# Designing a minibinder against a bacterial DUF5071 protein

A tryptophan, side by side with a tyrosine in one helix, marks the site on this target, a bacterial DUF5071 domain-containing protein. Around the pair lie acidic side chains, hydrophobic patches and loops.

Target sequence, possibly one domain of the protein: MRNKSIILPKDKFDLEICKNLQNLSDELFLEVTSELLTWLQDGNWPIFPEIIKLFIAKQDIAMDEISKVFNTNNVIWQYWILSELYPRLTAKNKMLINKQLEKFFNKLSLKEEKDEDDMNVIELLPFILNKKI

Starting minibinder, 69 residues: SEELRRLIRRMPRAALRLDSEGDFAALYAEASRRFAEIARRQGLTPREIPRFPSVEEALERWRLIKALQ

A model of the two together, with the target as the first chain:
């Protein structure tokens, strides 16, 4: 059960709520990590920069939840994490997720029918991991 | 507008092969112009226009990605 006293954004325009979330303790952040992470599904949302800023600051306790995104089928969510969050992770935190990303890339590359968003990830991820396509 | 969202998602992919900040600035300027034209053509209100990254935000992202090489 989530702690309902933590005020979370209800829509993509709740910028002031997201600015206030920068003051969350680590303990309270851990209660709502997965819910906040869903706001990284679209980099075009007005609140996206504040949520990215929060995950960059809290990255040391967030890597387990971040990694779960690559077990989903949401390729646009995965794209935004790879393009906006991964480059700002520490080397230690990149190392925690790199083997999973390599496996994810192999699986996505074998997909029989790929759309434009699949290709955005397929072309970005090997460059990030310094591998040939 | 899905057209605008697709334009923004293509920017990091298009920038991967660029080797200079000058070439990046040219890419960004063209993308910014096309974004504005599409928004105007579609008659979008400010709340309907997706967020377009600032040049500083996009350049920082590009530099970080290039440094992973």

Every structure and binding effect here is computed from a prediction of the interface, and none is measured.

The binder's first helix lies across the target's Tyr79 and Trp80, its third helix meets the target around Glu84 and Pro87, and a binder loop touches the target's Asn44. Each mutant is made from, and compared with, the working design, meaning the best binder so far.

## E57V and L64V

What happens when two residues in the binder's third helix become valine?

Result: Predicted binding is greatly reduced. In the working design, Glu57 sits near the target's like-charged Glu84, and Leu64 rests against the target's Pro87 and Arg88. Valine removes that apparent repulsion but shortens the leucine, and the mutant cannot be placed reliably on the target. This pair alone cannot show which mutation is responsible.

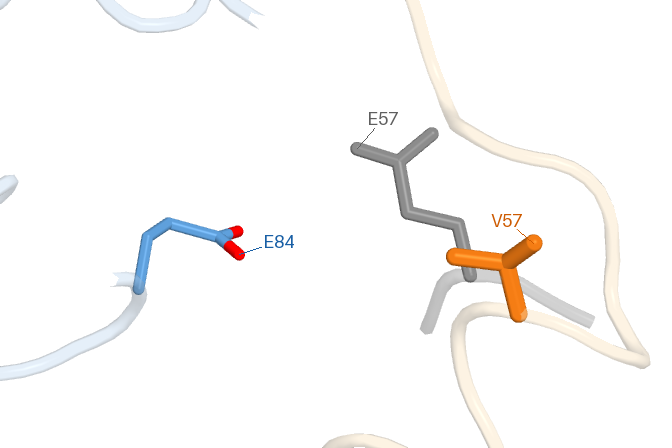
E57V overlaid on the earlier pose near target Glu84, with the old side chain gray, the new one orange and the target blue. These views use one predicted model apiece and draw its polar contacts as dashes; only those that persist from model to model count as bonds in the text.

## L64V

What does L64V do by itself?

Result: It is expected to reduce affinity sharply. The binding mode again becomes uncertain, so this mutation is enough to do the damage. Valine may be too short to cover the target's Pro87 and Arg88 as leucine does, and its branching near the backbone suits a helix less well.

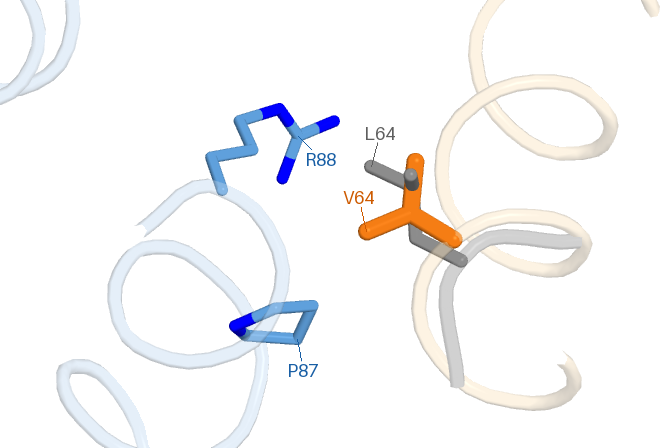
L64V overlaid on the earlier pose beside target Pro87 and Arg88.

## R9W and P12W

How do two tryptophans fare in the binder's first helix?

Result: Predicted binding falls steeply. Binder Arg9 lies against the target's Ile76, Tyr79 and Trp80, makes a backbone hydrogen bond with Tyr79 and forms a salt bridge with Asp117. Binder Pro12 also touches Tyr79. No dependable complex emerges for the mutant. Lost charge or crowding by the large rings could explain this, but the mutations are not separated here.

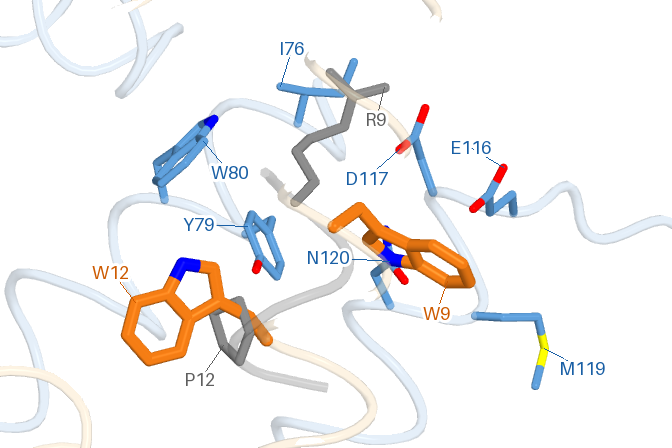
R9W and P12W overlaid on the earlier pose near target Ile76, Tyr79, Trp80 and Asp117.

## E21D and A67G

What follows from trimming Glu21 in the binder's second helix and Ala67 near its end?

Result: Predicted binding is improved. Neither position keeps in contact with the target before or after, so the contacts do not explain the gain, and neither mutation can take sole credit. Both are carried forward in the working design.

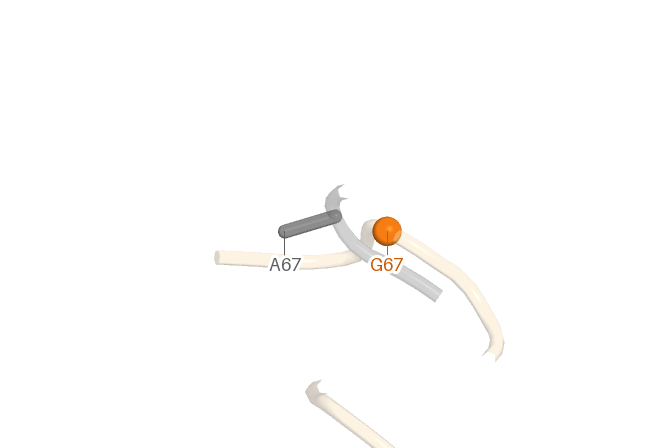
A67G, with no target residue close enough to draw.

## P12N and S20T

What if the binder's Pro12 becomes asparagine and its loop residue Ser20 becomes threonine?

Result: A large reduction in affinity is expected. Pro12 lies against the target's Tyr79, while Ser20 makes no lasting contact, and the mutant's position on the target is uncertain. Polar asparagine may be a poor substitute for a compact ring beside an aromatic surface, though S20T could also contribute.

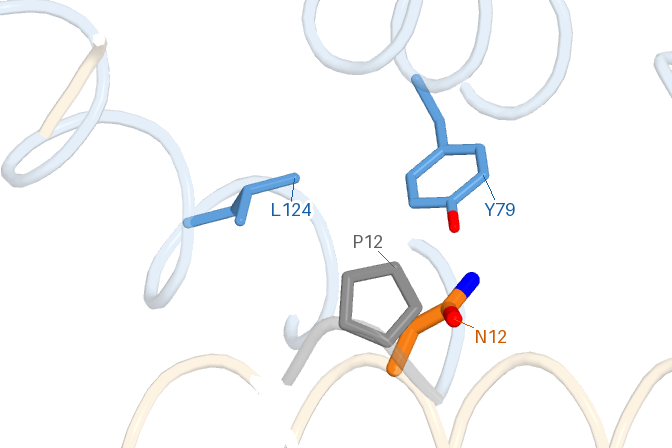
P12N overlaid on the earlier pose near target Tyr79 and Leu124.

## R51Q and R61P

What comes of replacing the binder's loop Arg51 with glutamine and its helical Arg61 with proline?

Result: Predicted binding is much reduced. Arg51 hydrogen-bonds to the target's Gly43 backbone and Asn44, and leans against Pro49. Arg61 hydrogen-bonds to the target's Ser83 and pairs with Glu84. The mutant has no trustworthy binding mode. Proline cannot form that salt bridge and tends to break helices, while glutamine has less reach than arginine, so either could be at fault.

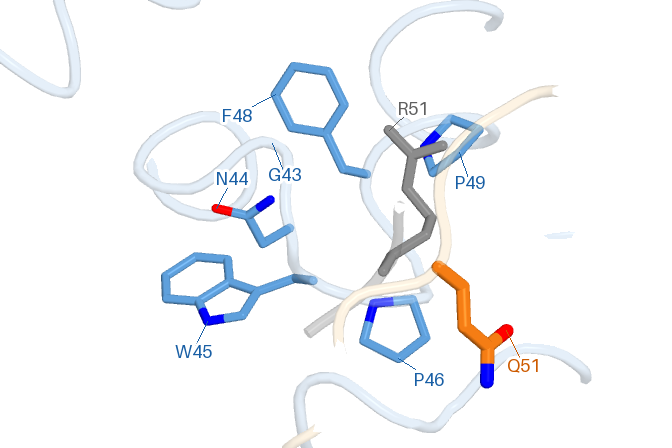
R51Q overlaid on the earlier pose near target Gly43, Asn44, Trp45 and Pro49.

## R9S

How does a small polar residue perform at binder position 9?

Result: R9S is expected to reduce affinity greatly. The model no longer settles on a complex. Serine has neither the length to lie along the target's Ile76, Tyr79 and Trp80 nor the charge to pair with Asp117, suggesting that the arginine side chain is an anchor.

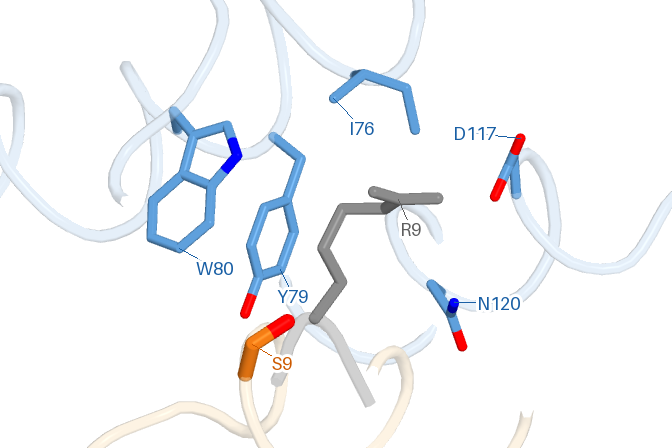
R9S with target Ile76, Tyr79, Trp80, Asp117 and Asn120.

## V55F

What does phenylalanine do in place of Val55 in the binder's third helix?

Result: Predicted binding is greatly improved. Neither side chain touches the target consistently. Elsewhere, binder Pro12 gains contact with the target's Leu124, and binder Arg13 loses a hydrogen bond to the target's Asn120. The larger ring may adjust packing within the binder and so reseat its first helix, although the contacts do not establish this. V55F joins E21D and A67G in the working design.

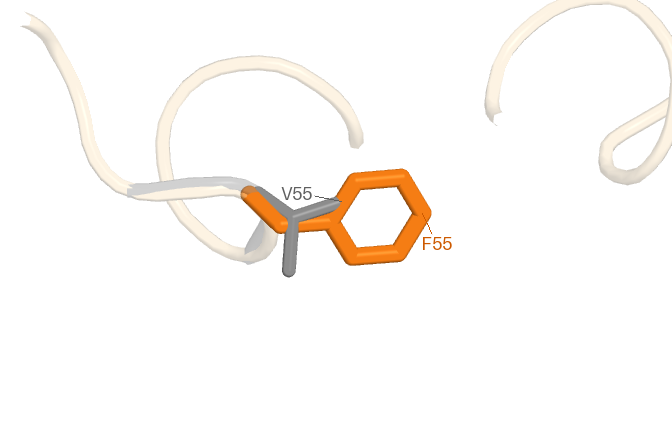
V55F, with no target residue near enough to be shown.

## L64D and I65V

What happens with aspartate at binder position 64 and valine next to it?

Result: Predicted affinity drops sharply. Asp64 still touches the target's Pro87 and forms a salt bridge with Arg88. Val65 keeps isoleucine's contact with the target's Leu124 but trades Ile128 for Phe127. Binder Arg61 loses its hydrogen bond to the target's Ser83 and comes near the like-charged Arg88, while the binder's Arg5 and Pro12 also lose contacts. The new salt bridge apparently cannot offset the combined disturbance.

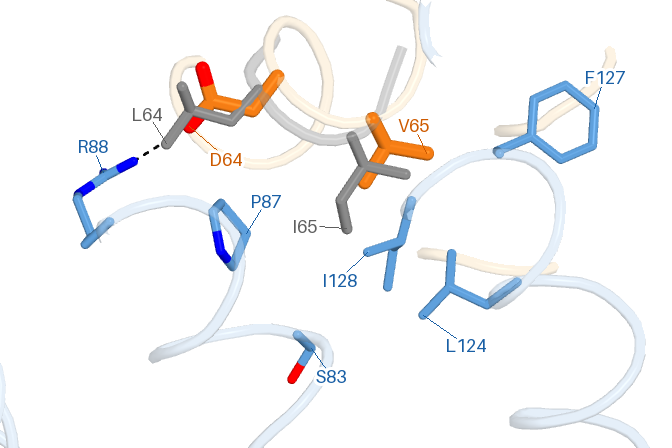
I65V and L64D with target Pro87, Arg88, Leu124, Phe127 and Ile128.

## R6M

What is the effect of methionine at position 6 in the binder's first helix?

Result: Predicted binding is heavily reduced. Arg6 only grazes the target's Glu116, yet the mutant cannot be docked with any certainty. So faint a contact does not explain the loss. Positive charge near the target's Glu116 and Asp117 may help even without a steady salt bridge.

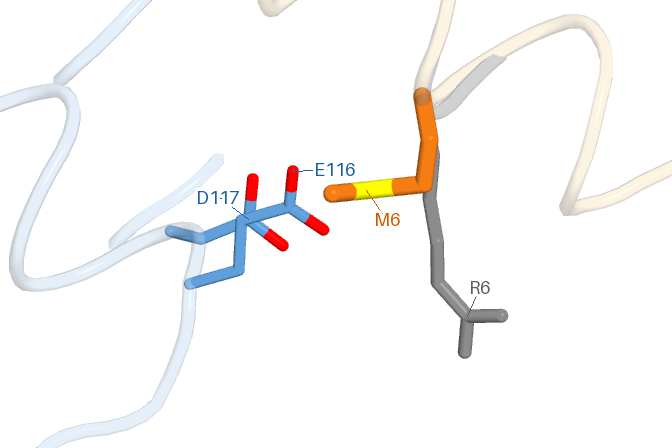
R6M overlaid on the earlier pose near target Glu116 and Asp117.

## S54P

What does proline do at Ser54, just before the binder's third helix?

Result: Affinity is expected to be much reduced. Position 54 stays clear of the target, but other contacts shift. Binder Arg5 loses the target's Asn44, Pro12 loses Leu124, and Arg51 loses its hydrogen bond to Gly43. Binder Arg13 regains its hydrogen bond to the target's Asn120, and Leu68 meets the target's Tyr86 and Pro87. Proline's constrained backbone may tilt the binder into a poorer fit.

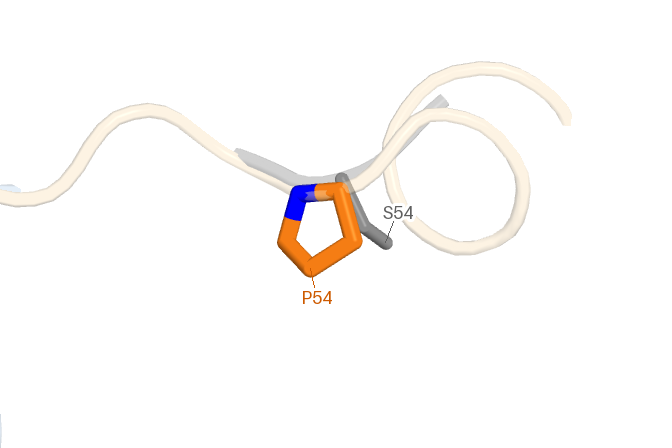
S54P, with no target residue within drawing range.

## R6Q and E60M

What if Arg6 in the binder's first helix and Glu60 in its third both become neutral?

Result: There is a large reduction in predicted binding. Gln6 hydrogen-bonds to the target's Asp117, but Met60 merely brushes the target's Arg88, where glutamate formed a salt bridge. Among other shifts, binder Glu2 approaches the like-charged Asp117 and binder Ile65 loses the target's Leu124. The outcome fits a role for charge at either position, without distinguishing them.

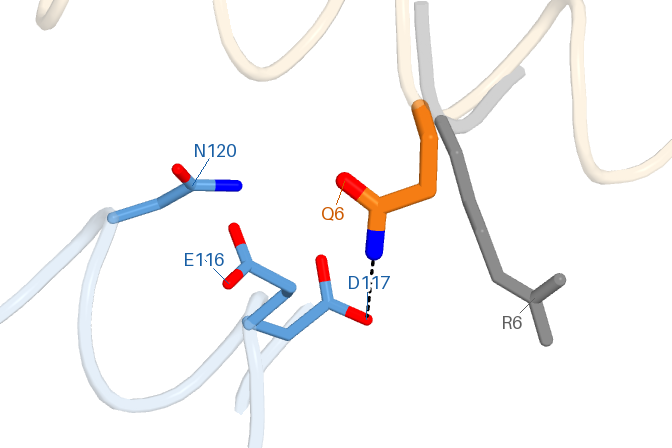
R6Q with target Glu116, Asp117 and Asn120.

## R13H

How does histidine compare with arginine at position 13 in the binder's first helix?

Result: R13H is expected to reduce affinity markedly. Arg13 runs along the target's Met119, Asn120 and Glu123, forming a salt bridge with the last. Shorter and mostly uncharged, histidine only touches Glu123, which probably explains much of the loss. Binder Pro12, Leu16 and Leu64 also shed contacts, despite gains such as a salt bridge from binder Arg6 to the target's Glu116.

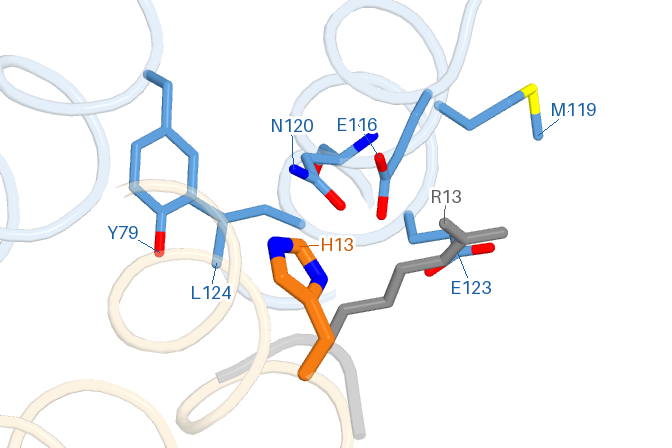
R13H with target Met119, Asn120, Glu123 and Leu124.

## S20T and S54P

What do these two binder loop mutations do together?

Result: Predicted binding is far weaker. Neither serine has a lasting target contact, and the mutant's placement is unreliable. S54P already causes a large loss alone, so the role of S20T remains open.

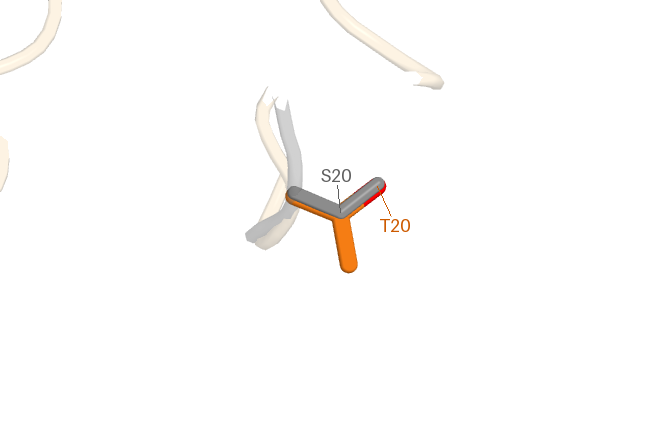
S20T overlaid on the earlier pose, with no target residue close enough to draw.

## R47K

What changes when the binder's loop Arg47 becomes lysine?

Result: Predicted binding is reduced. Both side chains touch the target's Phe13, and no contact is gained or lost. Arginine's flat guanidinium group may suit an aromatic ring better than lysine's amine, but the contacts cannot confirm that.

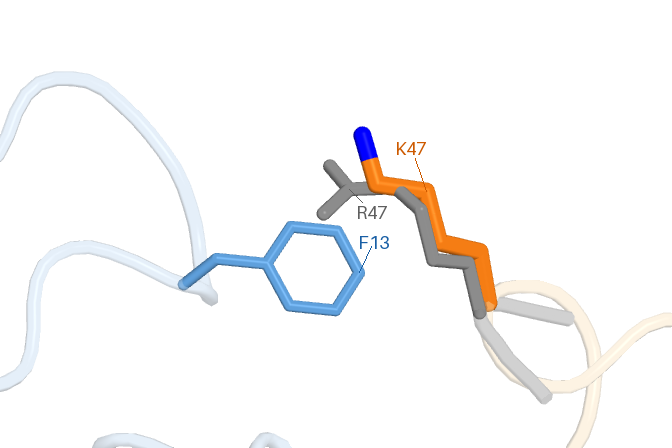
R47K beside target Phe13.

## R9E

What does reversing the charge at binder position 9 do?

Result: The expected reduction in affinity is large. No credible binding mode remains. Glutamate would bring negative charge toward the target's Asp117 and cover less of Tyr79 and Trp80. Like R9S, this suggests a need for length and positive charge.

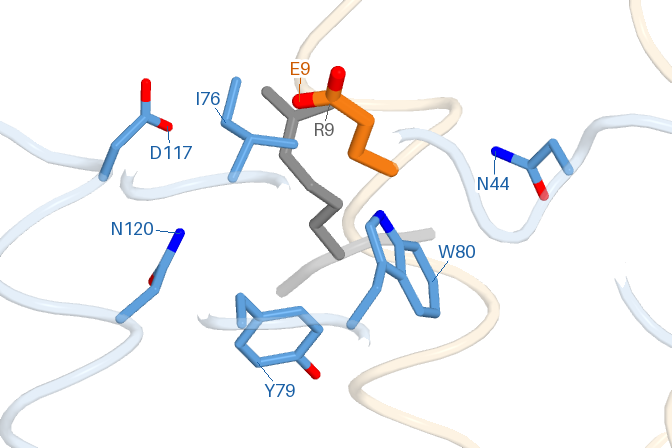
R9E overlaid on the earlier pose near target Ile76, Tyr79, Trp80 and Asp117.

## E57T

What happens when threonine replaces the binder's Glu57, near the target's Glu84?

Result: Predicted binding is strongly reduced. The like-charge pairing disappears, and Thr57 makes no lasting contact. Binder Ile8 gains the target's Trp80 and Arg13 hydrogen-bonds to Asn120, but binder Arg61 loses its hydrogen bond to the target's Ser83. Glu57 may position Arg61, one turn away, or support the helix better than branched threonine or valine.

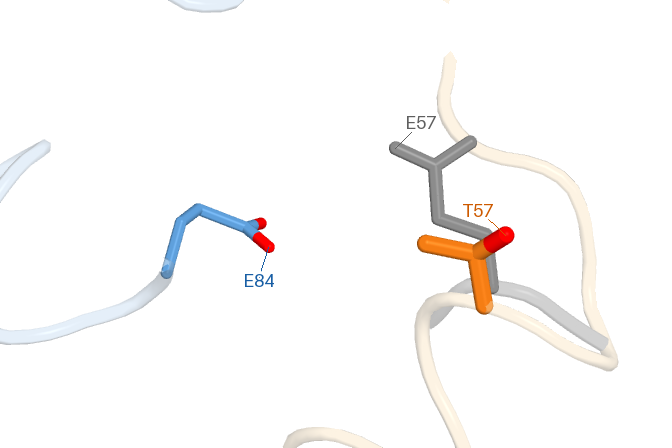
E57T near target Glu84.

## R13Y and R51L

How does the binder respond to tyrosine at position 13 and leucine at 51?

Result: The pair is expected to reduce affinity severely. The mutant's binding mode is unresolved. Tyrosine cannot reproduce Arg13's salt bridge with the target's Glu123, and leucine's side chain cannot hydrogen-bond to the target's Gly43 backbone. Their separate effects are unknown.

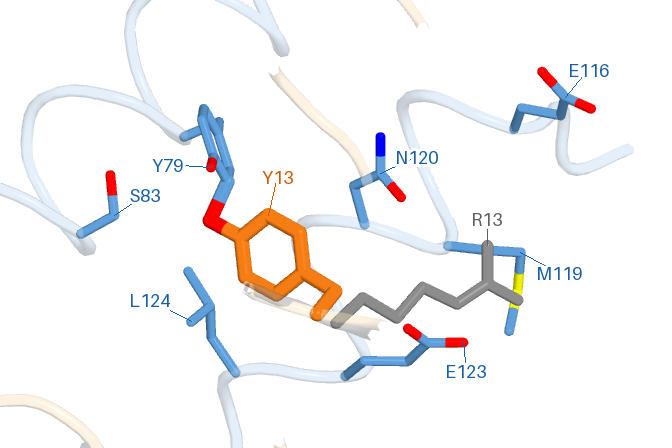
R13Y overlaid on the earlier pose near target Met119, Asn120, Glu123 and Leu124.

## The final design

The best design carries E21D, V55F and A67G. Its interface is confidently modelled, and predicted binding is greatly improved over the start.

Final sequence: SEELRRLIRRMPRAALRLDSDGDFAALYAEASRRFAEIARRQGLTPREIPRFPSFEEALERWRLIKGLQ

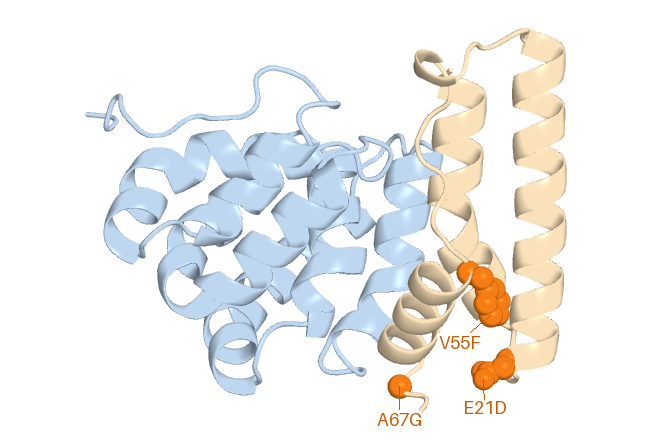
The final complex, with the target pale blue, the binder pale orange and side chains that differ from the start as orange spheres.

## What this target wants

The predictions favor long, positive side chains on the binder's first helix. Arg9 spans the target's Tyr79 and Trp80 to reach Asp117, Arg13 pairs with Glu123, and Arg6 lies near Glu116. Binder Arg5 and Arg10 form further salt bridges but are untested.

On the third helix, they favor leucine at 64 against the target's Pro87 and Arg88, and glutamate at 57. In the loop, they prefer arginine at 47 beside the target's Phe13. The binder's Pro12, Arg51, Glu60, Arg61 and Ile65 also carry contacts and seem worth keeping, though each is changed only in a double mutant.

The predictions argue against shortening or neutralizing the tested arginines, placing proline at 54, or trusting a new salt bridge or a removed repulsion to help. The gains all come from positions without steady target contact, above all phenylalanine at 55, so the binder's supporting structure deserves attention too.